# Exploring a nanobody interface on small nuclear ribonucleoprotein E

The surface this nanobody covers on small nuclear ribonucleoprotein E runs from one face of a helix across a neighboring set of strands. It is largely hydrophobic, with an acidic loop at its edge.

Target sequence: MASTKVQRVMTQPINLIFRFLQSKARIQIWLFEQKDLRIEGRIIGFDEYMNLVLDDAEEVNIKKKSKKTLGRILLKGDNITLMMSTGK

Starting nanobody: EVQLVESGGGLVQPGRSLTLSCAASGFTVSGLAMGWYRQAPGKQRELVAAIVGSFTAFIDSVRGRFTISRDNAKNSIYLQMNSLRPEDTALYYCARMRIDGERLEFLAYWGQGTQVTVSS

Here is the predicted structure of the unmutated complex.
Amino acid sequence: MASTKVQRVMTQPINLIFRFLQSKARIQIWLFEQKDLRIEGRIIGFDEYMNLVLDDAEEVNIKKKSKKTLGRILLKGDNITLMMSTGK
Amino acid sequence: EVQLVESGGGLVQPGRSLTLSCAASGFTVSGLAMGWYRQAPGKQRELVAAIVGSFTAFIDSVRGRFTISRDNAKNSIYLQMNSLRPEDTALYYCARMRIDGERLEFLAYWGQGTQVTVSS
């Protein structure tokens, strides 16, 4: 297999979690099979199952354009589809 | 009783290499989130490298120079440090990292540390 494909496949979820933890970035998390609700917050911890502790977390309803304060939460790794920086 | 014992530190010239070792007892390192932290004088302790299963991660300043590995038979983890720079000077700690789900906290259990000094 060409090295380019292996490099893309070998992008590790721990690298992204690690970067967000270190930068204290506010991130938006897309949830498994959930189209309208997303979670925002800062990663303050992780474990070997890719579970996350998020601080200052909010539930974001993108259809209603509303937010609900959650505070500090544990987010199970199984429920995470995508993570991205909000730029904040 | 849970223990982590770091070794392998020393005084080295810039550009040289060191391998740090961390022997664990009281628990099995296999599959766990383990890592290396460092604390330079007057600075906060920072997570430098992590290993979770077969996956590894590093801060930008050491990526490409440091590698982290696990030897399950010896219940140990290692930090290979190449192309050392003066800014790598620090006390290096091995850590077991976990989440406390009841307190919603990120916890690290540390050893005593091993000193790495990079100076000409």

Residues are numbered sequentially along each chain, not by an antibody scheme. All structures and binding effects here come from computation, not experiment. Each round mutates the best design so far, called the reference.

## The acidic loop and the helix edge

Round 1. The nanobody's R96, in CDR3, forms a salt bridge with target E48. What does R96D do?

Prediction: The modelled interface deteriorates sharply, and no reliable pose emerges. Aspartate probably turns an attraction to E48 into repulsion.

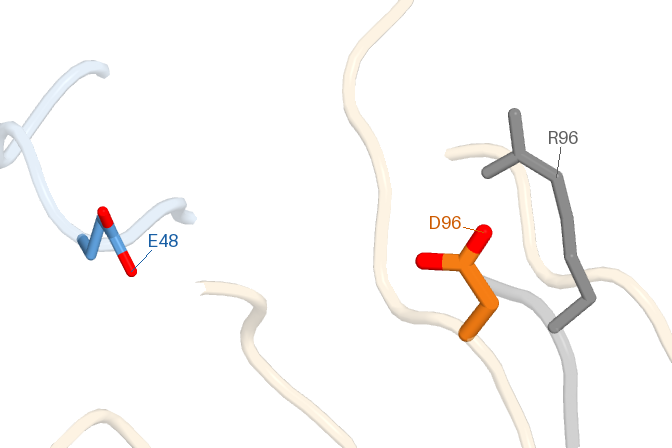
R96D beside target E48, with the old side chain gray, the new one orange and the target blue. Only one of the repeated predictions is pictured each time, with dashes for its possible hydrogen bonds; the text follows the consensus of the predictions, so the two can differ.

Round 2. In CDR2, F55 rests on target Q12 and I14, and A57 on I14, N15 and F18. CDR3's L104 lies along target R72, I73 and L74. How does F55W/A57N/L104M fare?

Prediction: It is a much poorer predicted binder. W55 and N57 both hydrogen-bond to target N15, but M104 lacks leucine's backbone hydrogen bond to R72, and binder I99 leaves target G45. New polar contacts may not repay losses on the strands.

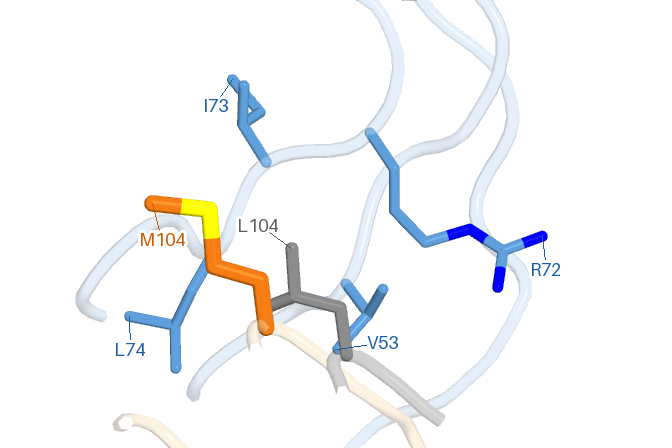
L104M with target V53, R72, I73 and L74.

Round 3. Binder L32 grazes target E48, and F58 grazes F18. What if both change along with the helix-edge contact F55, in L32Y/F55E/F58P?

Prediction: The predicted effect is strongly negative, leaving the pose uncertain. Proline could distort the backbone, though its share cannot be separated from the others.

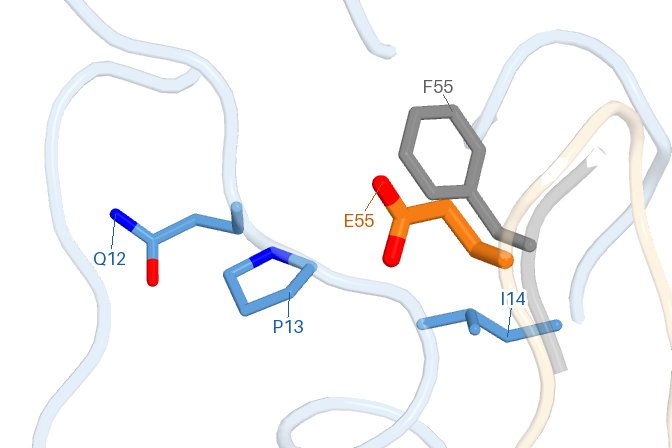
F55E with target Q12, P13 and I14.

Round 4. L32I/F55I/R96H replaces the E48 neighbor L32, the aromatic F55 and the salt-bridging R96. What follows?

Prediction: The variant is far inferior by the score and cannot be placed with confidence. Histidine is shorter than arginine and mostly neutral, so a lost salt bridge is a plausible contributor.

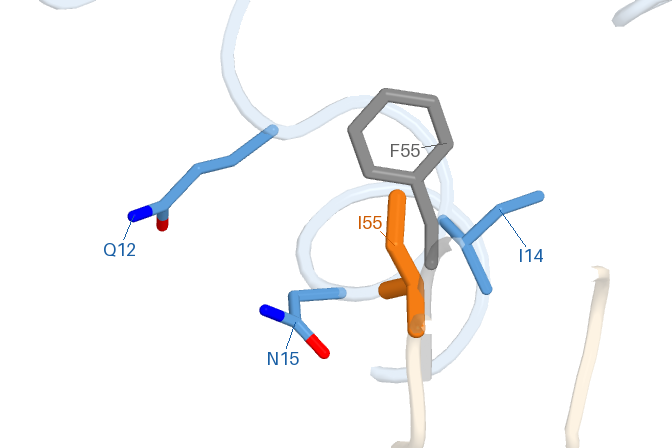
F55I with target Q12, I14 and N15.

## Across the strands

Round 5. Binder A50 sits against target F18, F55 against Q12 and I14, and L104 against R72 through L74. What comes of A50L/F55R/L104E?

Prediction: The combination is predicted to impair binding. L50 trades F18 for target I14 and F46, R55 keeps only I14, and E104 loses both close packing and the backbone hydrogen bond. Glutamate seems ill suited to this greasy patch, despite R72 nearby.

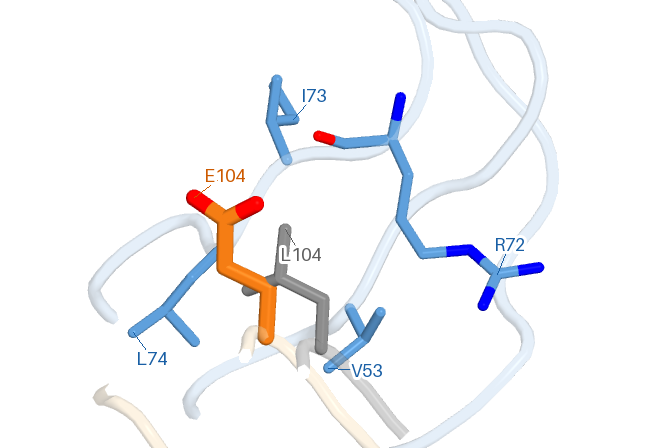
L104E with target V53, R72, I73 and L74.

Round 6. CDR3's F106 covers target I44, G45 and F46. What is the effect of F106I?

Prediction: This is a far poorer predicted binder, with no dependable pose. Glycine leaves a flat spot on a strand, which a ring probably covers better than a branched side chain.

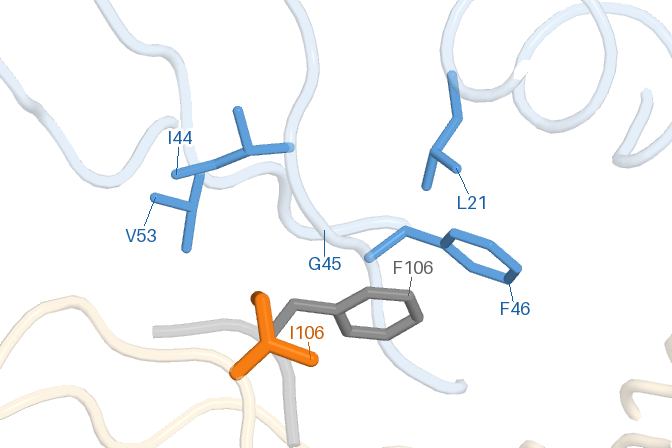
F106I with target L21, I44, G45, F46 and V53.

## CDR1 and CDR2, between loop and helix

Round 7. In CDR1, A33 touches target E48. Binder T56 only skims target I14 and N15, as E105 does V53 and R72. How does A33L/T56I/E105R compare?

Prediction: It is predicted to improve binding and becomes the reference. L33 reaches target F46 and D47 and makes a backbone hydrogen bond to E48, while binder M97 gives up F46. I56 and R105 remain peripheral. The contacts point toward leucine, but this round alone cannot assign credit.

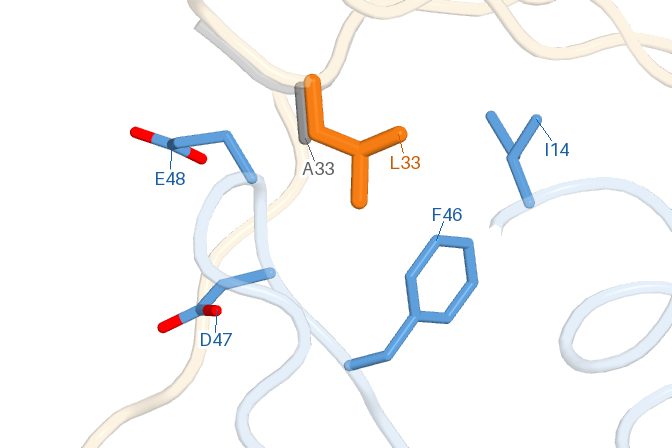
A33L with target I14, F46, D47 and E48.

Round 8. In this reference, A57 lies against target N15 and F18. What happens with A57L?

Prediction: The modelled interface deteriorates greatly. Leucine adds target I14, but binder A50 loses F18, V52 loses I14, and framework L47 loses its backbone hydrogen bond to Q22. The extra bulk may prop its neighbors off the helix.

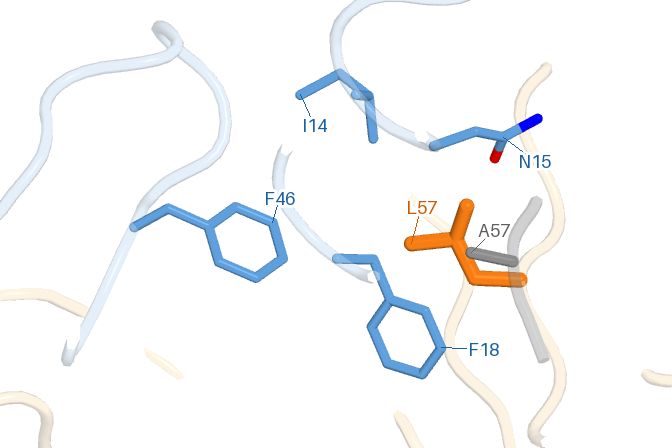
A57L with target I14, N15, F18 and F46.

Round 9. L33 contacts target F46, D47 and E48. What does the reversion L33A do, with I56 and R105 retained?

Prediction: The predicted effect is large and negative. Alanine touches D47 and E48 but lacks F46 and the hydrogen bond, although binder M97 regains F46. This isolates a contribution from leucine, probably through its longer reach.

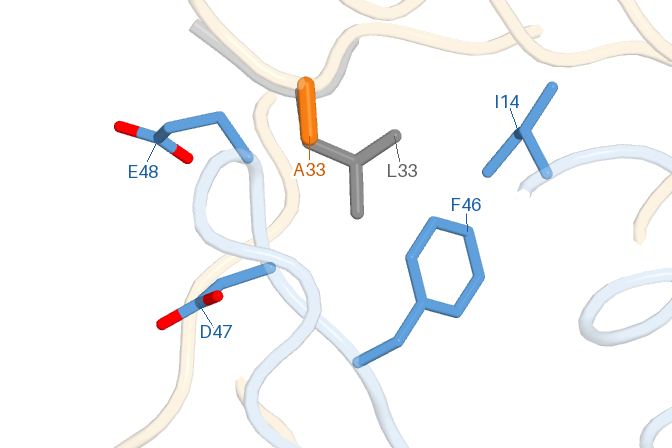
L33A with target I14, F46, D47 and E48.

Round 10. I56 makes only glancing contact with target I14 and N15. Where does I56G lead?

Prediction: The variant is superior by the score, and G56 is carried forward. It remains at the margin, while binder F55 loosens from I14 and L47 loses its hydrogen bond to Q22. The contacts do not explain the gain; glycine's flexibility might ease the CDR2 turn.

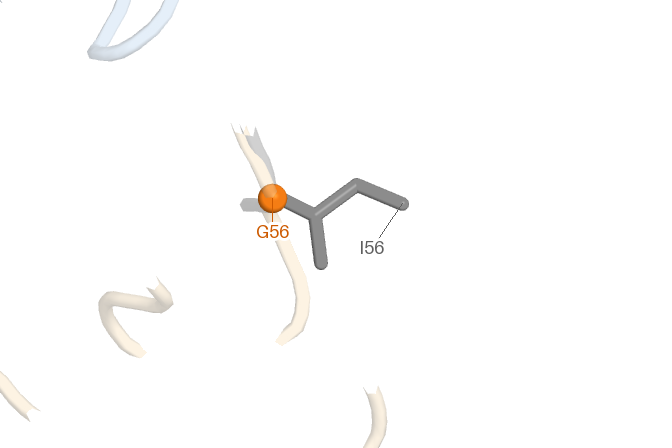
I56G, with no target residue close enough to draw.

Round 11. With G56 in place, L33 still spans target F46 to E48. How does L33A fare here?

Prediction: It is predicted to impair binding severely. A33 keeps the backbone hydrogen bond to E48 this time but again misses F46, and binder L104 loses its hydrogen bond to R72. Both reversions suggest that leucine's packing against F46 matters.

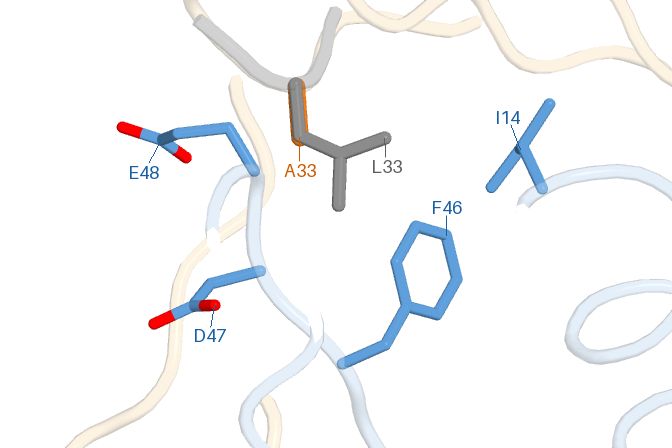
L33A among target I14, F46, D47 and E48.

## The hydrophobic center

Round 12. I99 nestles among target G45, F46, D47, N51, L52, V53 and L74. F106 covers I44 through F46, and F58 brushes F18. What does F58I/I99Y/F106I yield?

Prediction: A much poorer predicted binder results, with its pose unresolved. F106I was already damaging alone, so the cost of tyrosine is unclear.

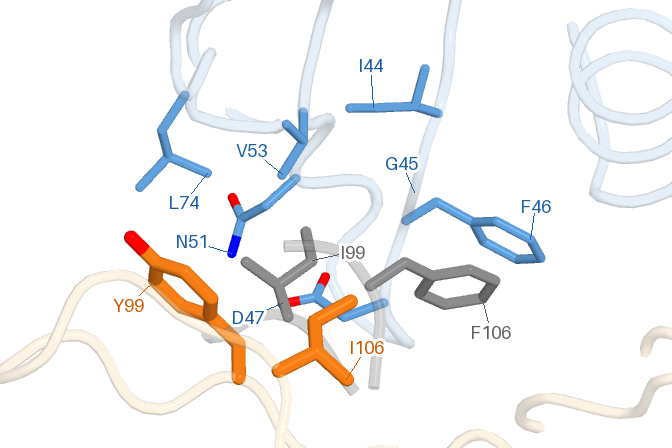
I99Y and F106I, laid onto the earlier design's pose, with target I44, G45, F46, D47, N51, V53 and L74.

Round 13. A50 meets target F18. Does A50V change things?

Prediction: Predicted binding is about the same, and the reference keeps alanine. Valine holds F18 and adds I14, suggesting room for a little more bulk but no clear reward.

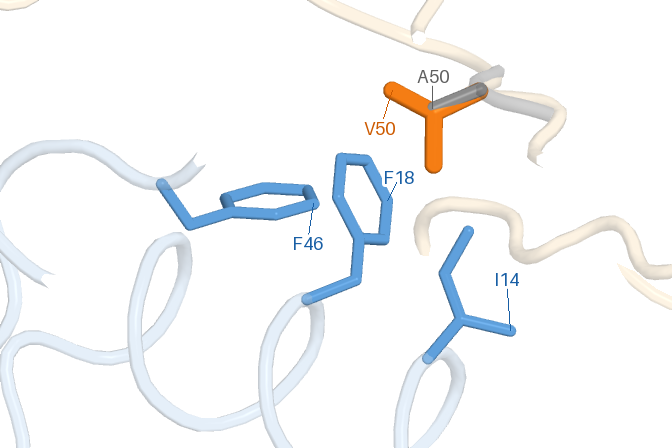
A50V with target I14, F18 and F46.

Round 14. A57 touches target I14, N15 and F18, I59 touches F18 and Q22, and I99 occupies the strand patch. What about A57L/I59Y/I99N?

Prediction: The modelled interface deteriorates badly, with no trustworthy pose. A57L was costly alone, and asparagine would put a polar amide in mostly nonpolar surroundings.

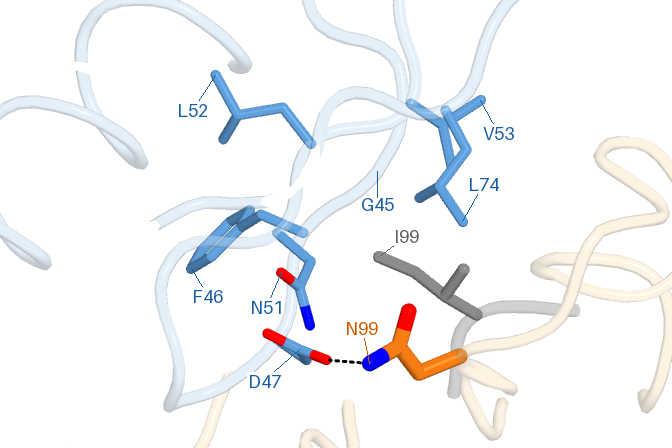
I99N with target G45, F46, D47, N51, L52, V53 and L74.

## Around E48 and the helix face

Round 15. L32 scarcely reaches target E48. What does L32Y do on its own?

Prediction: The predicted effect is strongly negative. Y32 is just as marginal, yet binder R96 loses its salt bridge, and L33 loses D47 and its hydrogen bond to E48. Leucine may support the loop arrangement that presents those residues.

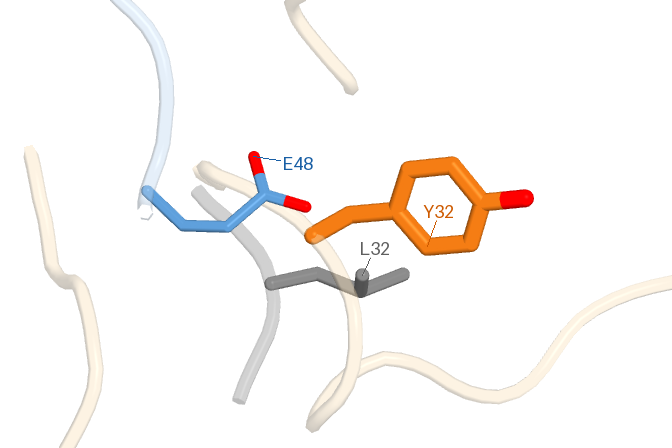
L32Y with target E48.

Round 16. A50 offers target F18 only a methyl group. How does A50W compare?

Prediction: It is far inferior by the score. Tryptophan touches F18, but the pose shifts: binder A57 leaves I14, and I59 leaves F18 and Q22. A space that accepts valine is apparently too tight for an indole.

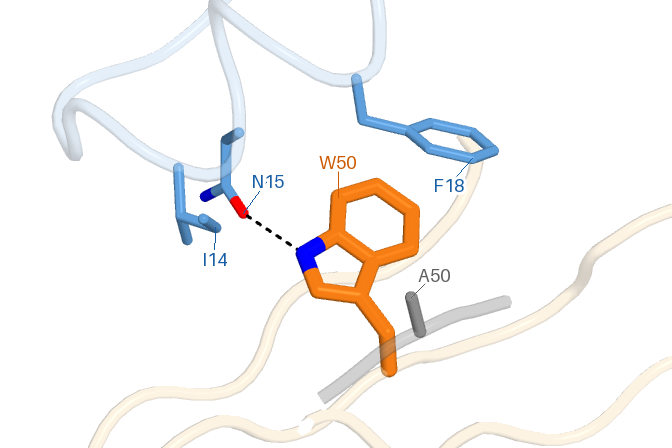
A50W with target I14, N15 and F18.

Round 17. F55 now only brushes target I14. What follows from F55M?

Prediction: The modelled interface is essentially unchanged, and F55 stays. Methionine also just brushes I14, so the ring seems to add little in this background.

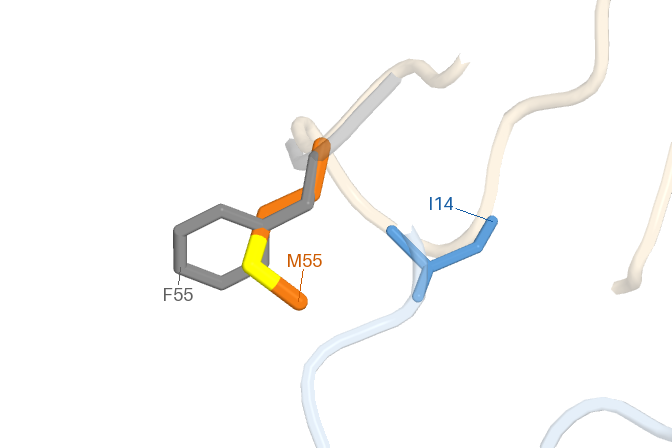
F55M with target I14.

Round 18. G31 lies at the fringe of target E48, R105 at the fringe of V53, and L33 against F46 through E48. What does G31S/L33A/R105E do?

Prediction: It is predicted to impair binding greatly. S31 and E105 stay peripheral, while A33 lacks F46 and the backbone hydrogen bond. The earlier reversions suggest that L33A could account for this.

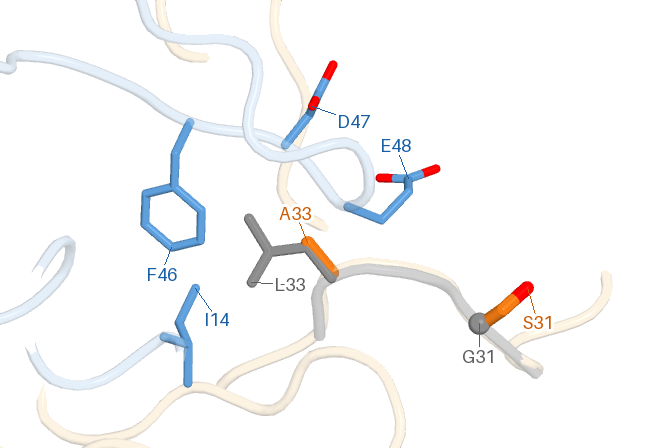
L33A and G31S with target I14, F46, D47 and E48.

Round 19. L33 sits on target F46 and D47, A50 on F18, and I99 on the strands. What happens when all turn aromatic, in L33W/A50Y/I99Y?

Prediction: The variant is a far poorer predicted binder, and no convincing pose is found. Crowding is a likely cause, though no single mutation can be blamed.

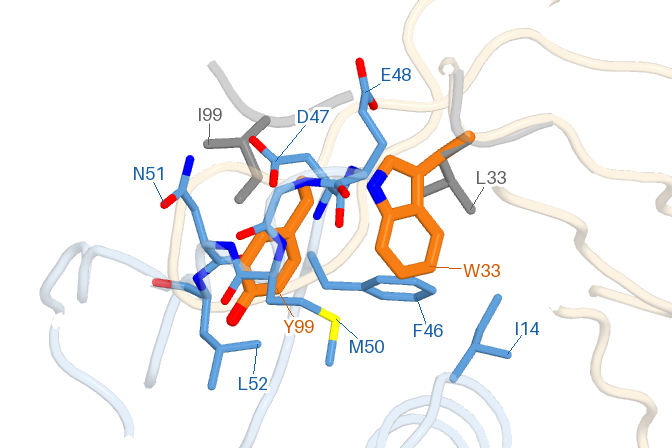
I99Y and L33W, laid onto the earlier design's pose, with target I14, F46, D47, E48, Y49, M50, N51 and L52.

## The whole interface

The best design is the reference from round 10. It carries A33L/T56G/E105R, is a better predicted binder than the start, and has a confidently modelled interface.

Final nanobody: EVQLVESGGGLVQPGRSLTLSCAASGFTVSGLLMGWYRQAPGKQRELVAAIVGSFGAFIDSVRGRFTISRDNAKNSIYLQMNSLRPEDTALYYCARMRIDGERLRFLAYWGQGTQVTVSS

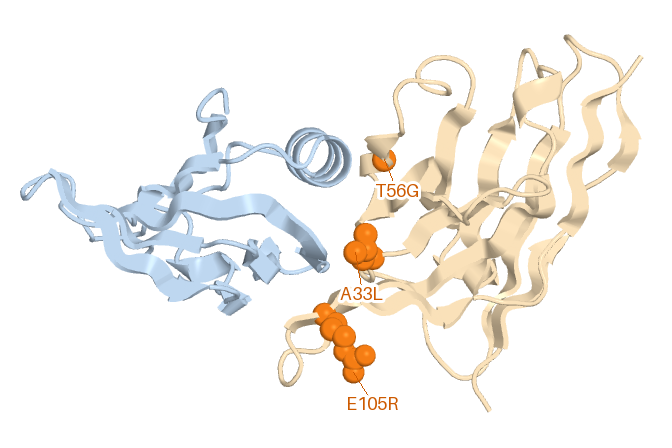
The final complex, with the target pale blue, the binder pale orange and side chains that differ from the start as orange spheres.

On the target's strands, the predictions favor hydrophobic CDR3 side chains: an aromatic F106, with aliphatic I99 and L104, although those last two change only in combinations. At the acidic loop, they favor a positive R96 paired with target E48, and a leucine at binder position 33 that reaches target F46.

Along the helix, binder L47, A50, A57 and I59 surround target F18. The predictions favor small residues here: alanine or valine at 50, alanine at 57, and glycine over isoleucine at 56. Position 55 accepts phenylalanine or methionine, and R105 has no separately demonstrated benefit.

They argue against reversing the charge at 96, swapping the ring at 106 for isoleucine, shrinking 33 to alanine, or putting bulky residues at 50 or 57. Tyrosine at 32 is also disfavored, because even a residue that hardly meets the target can disturb the modelled contacts of its neighbors.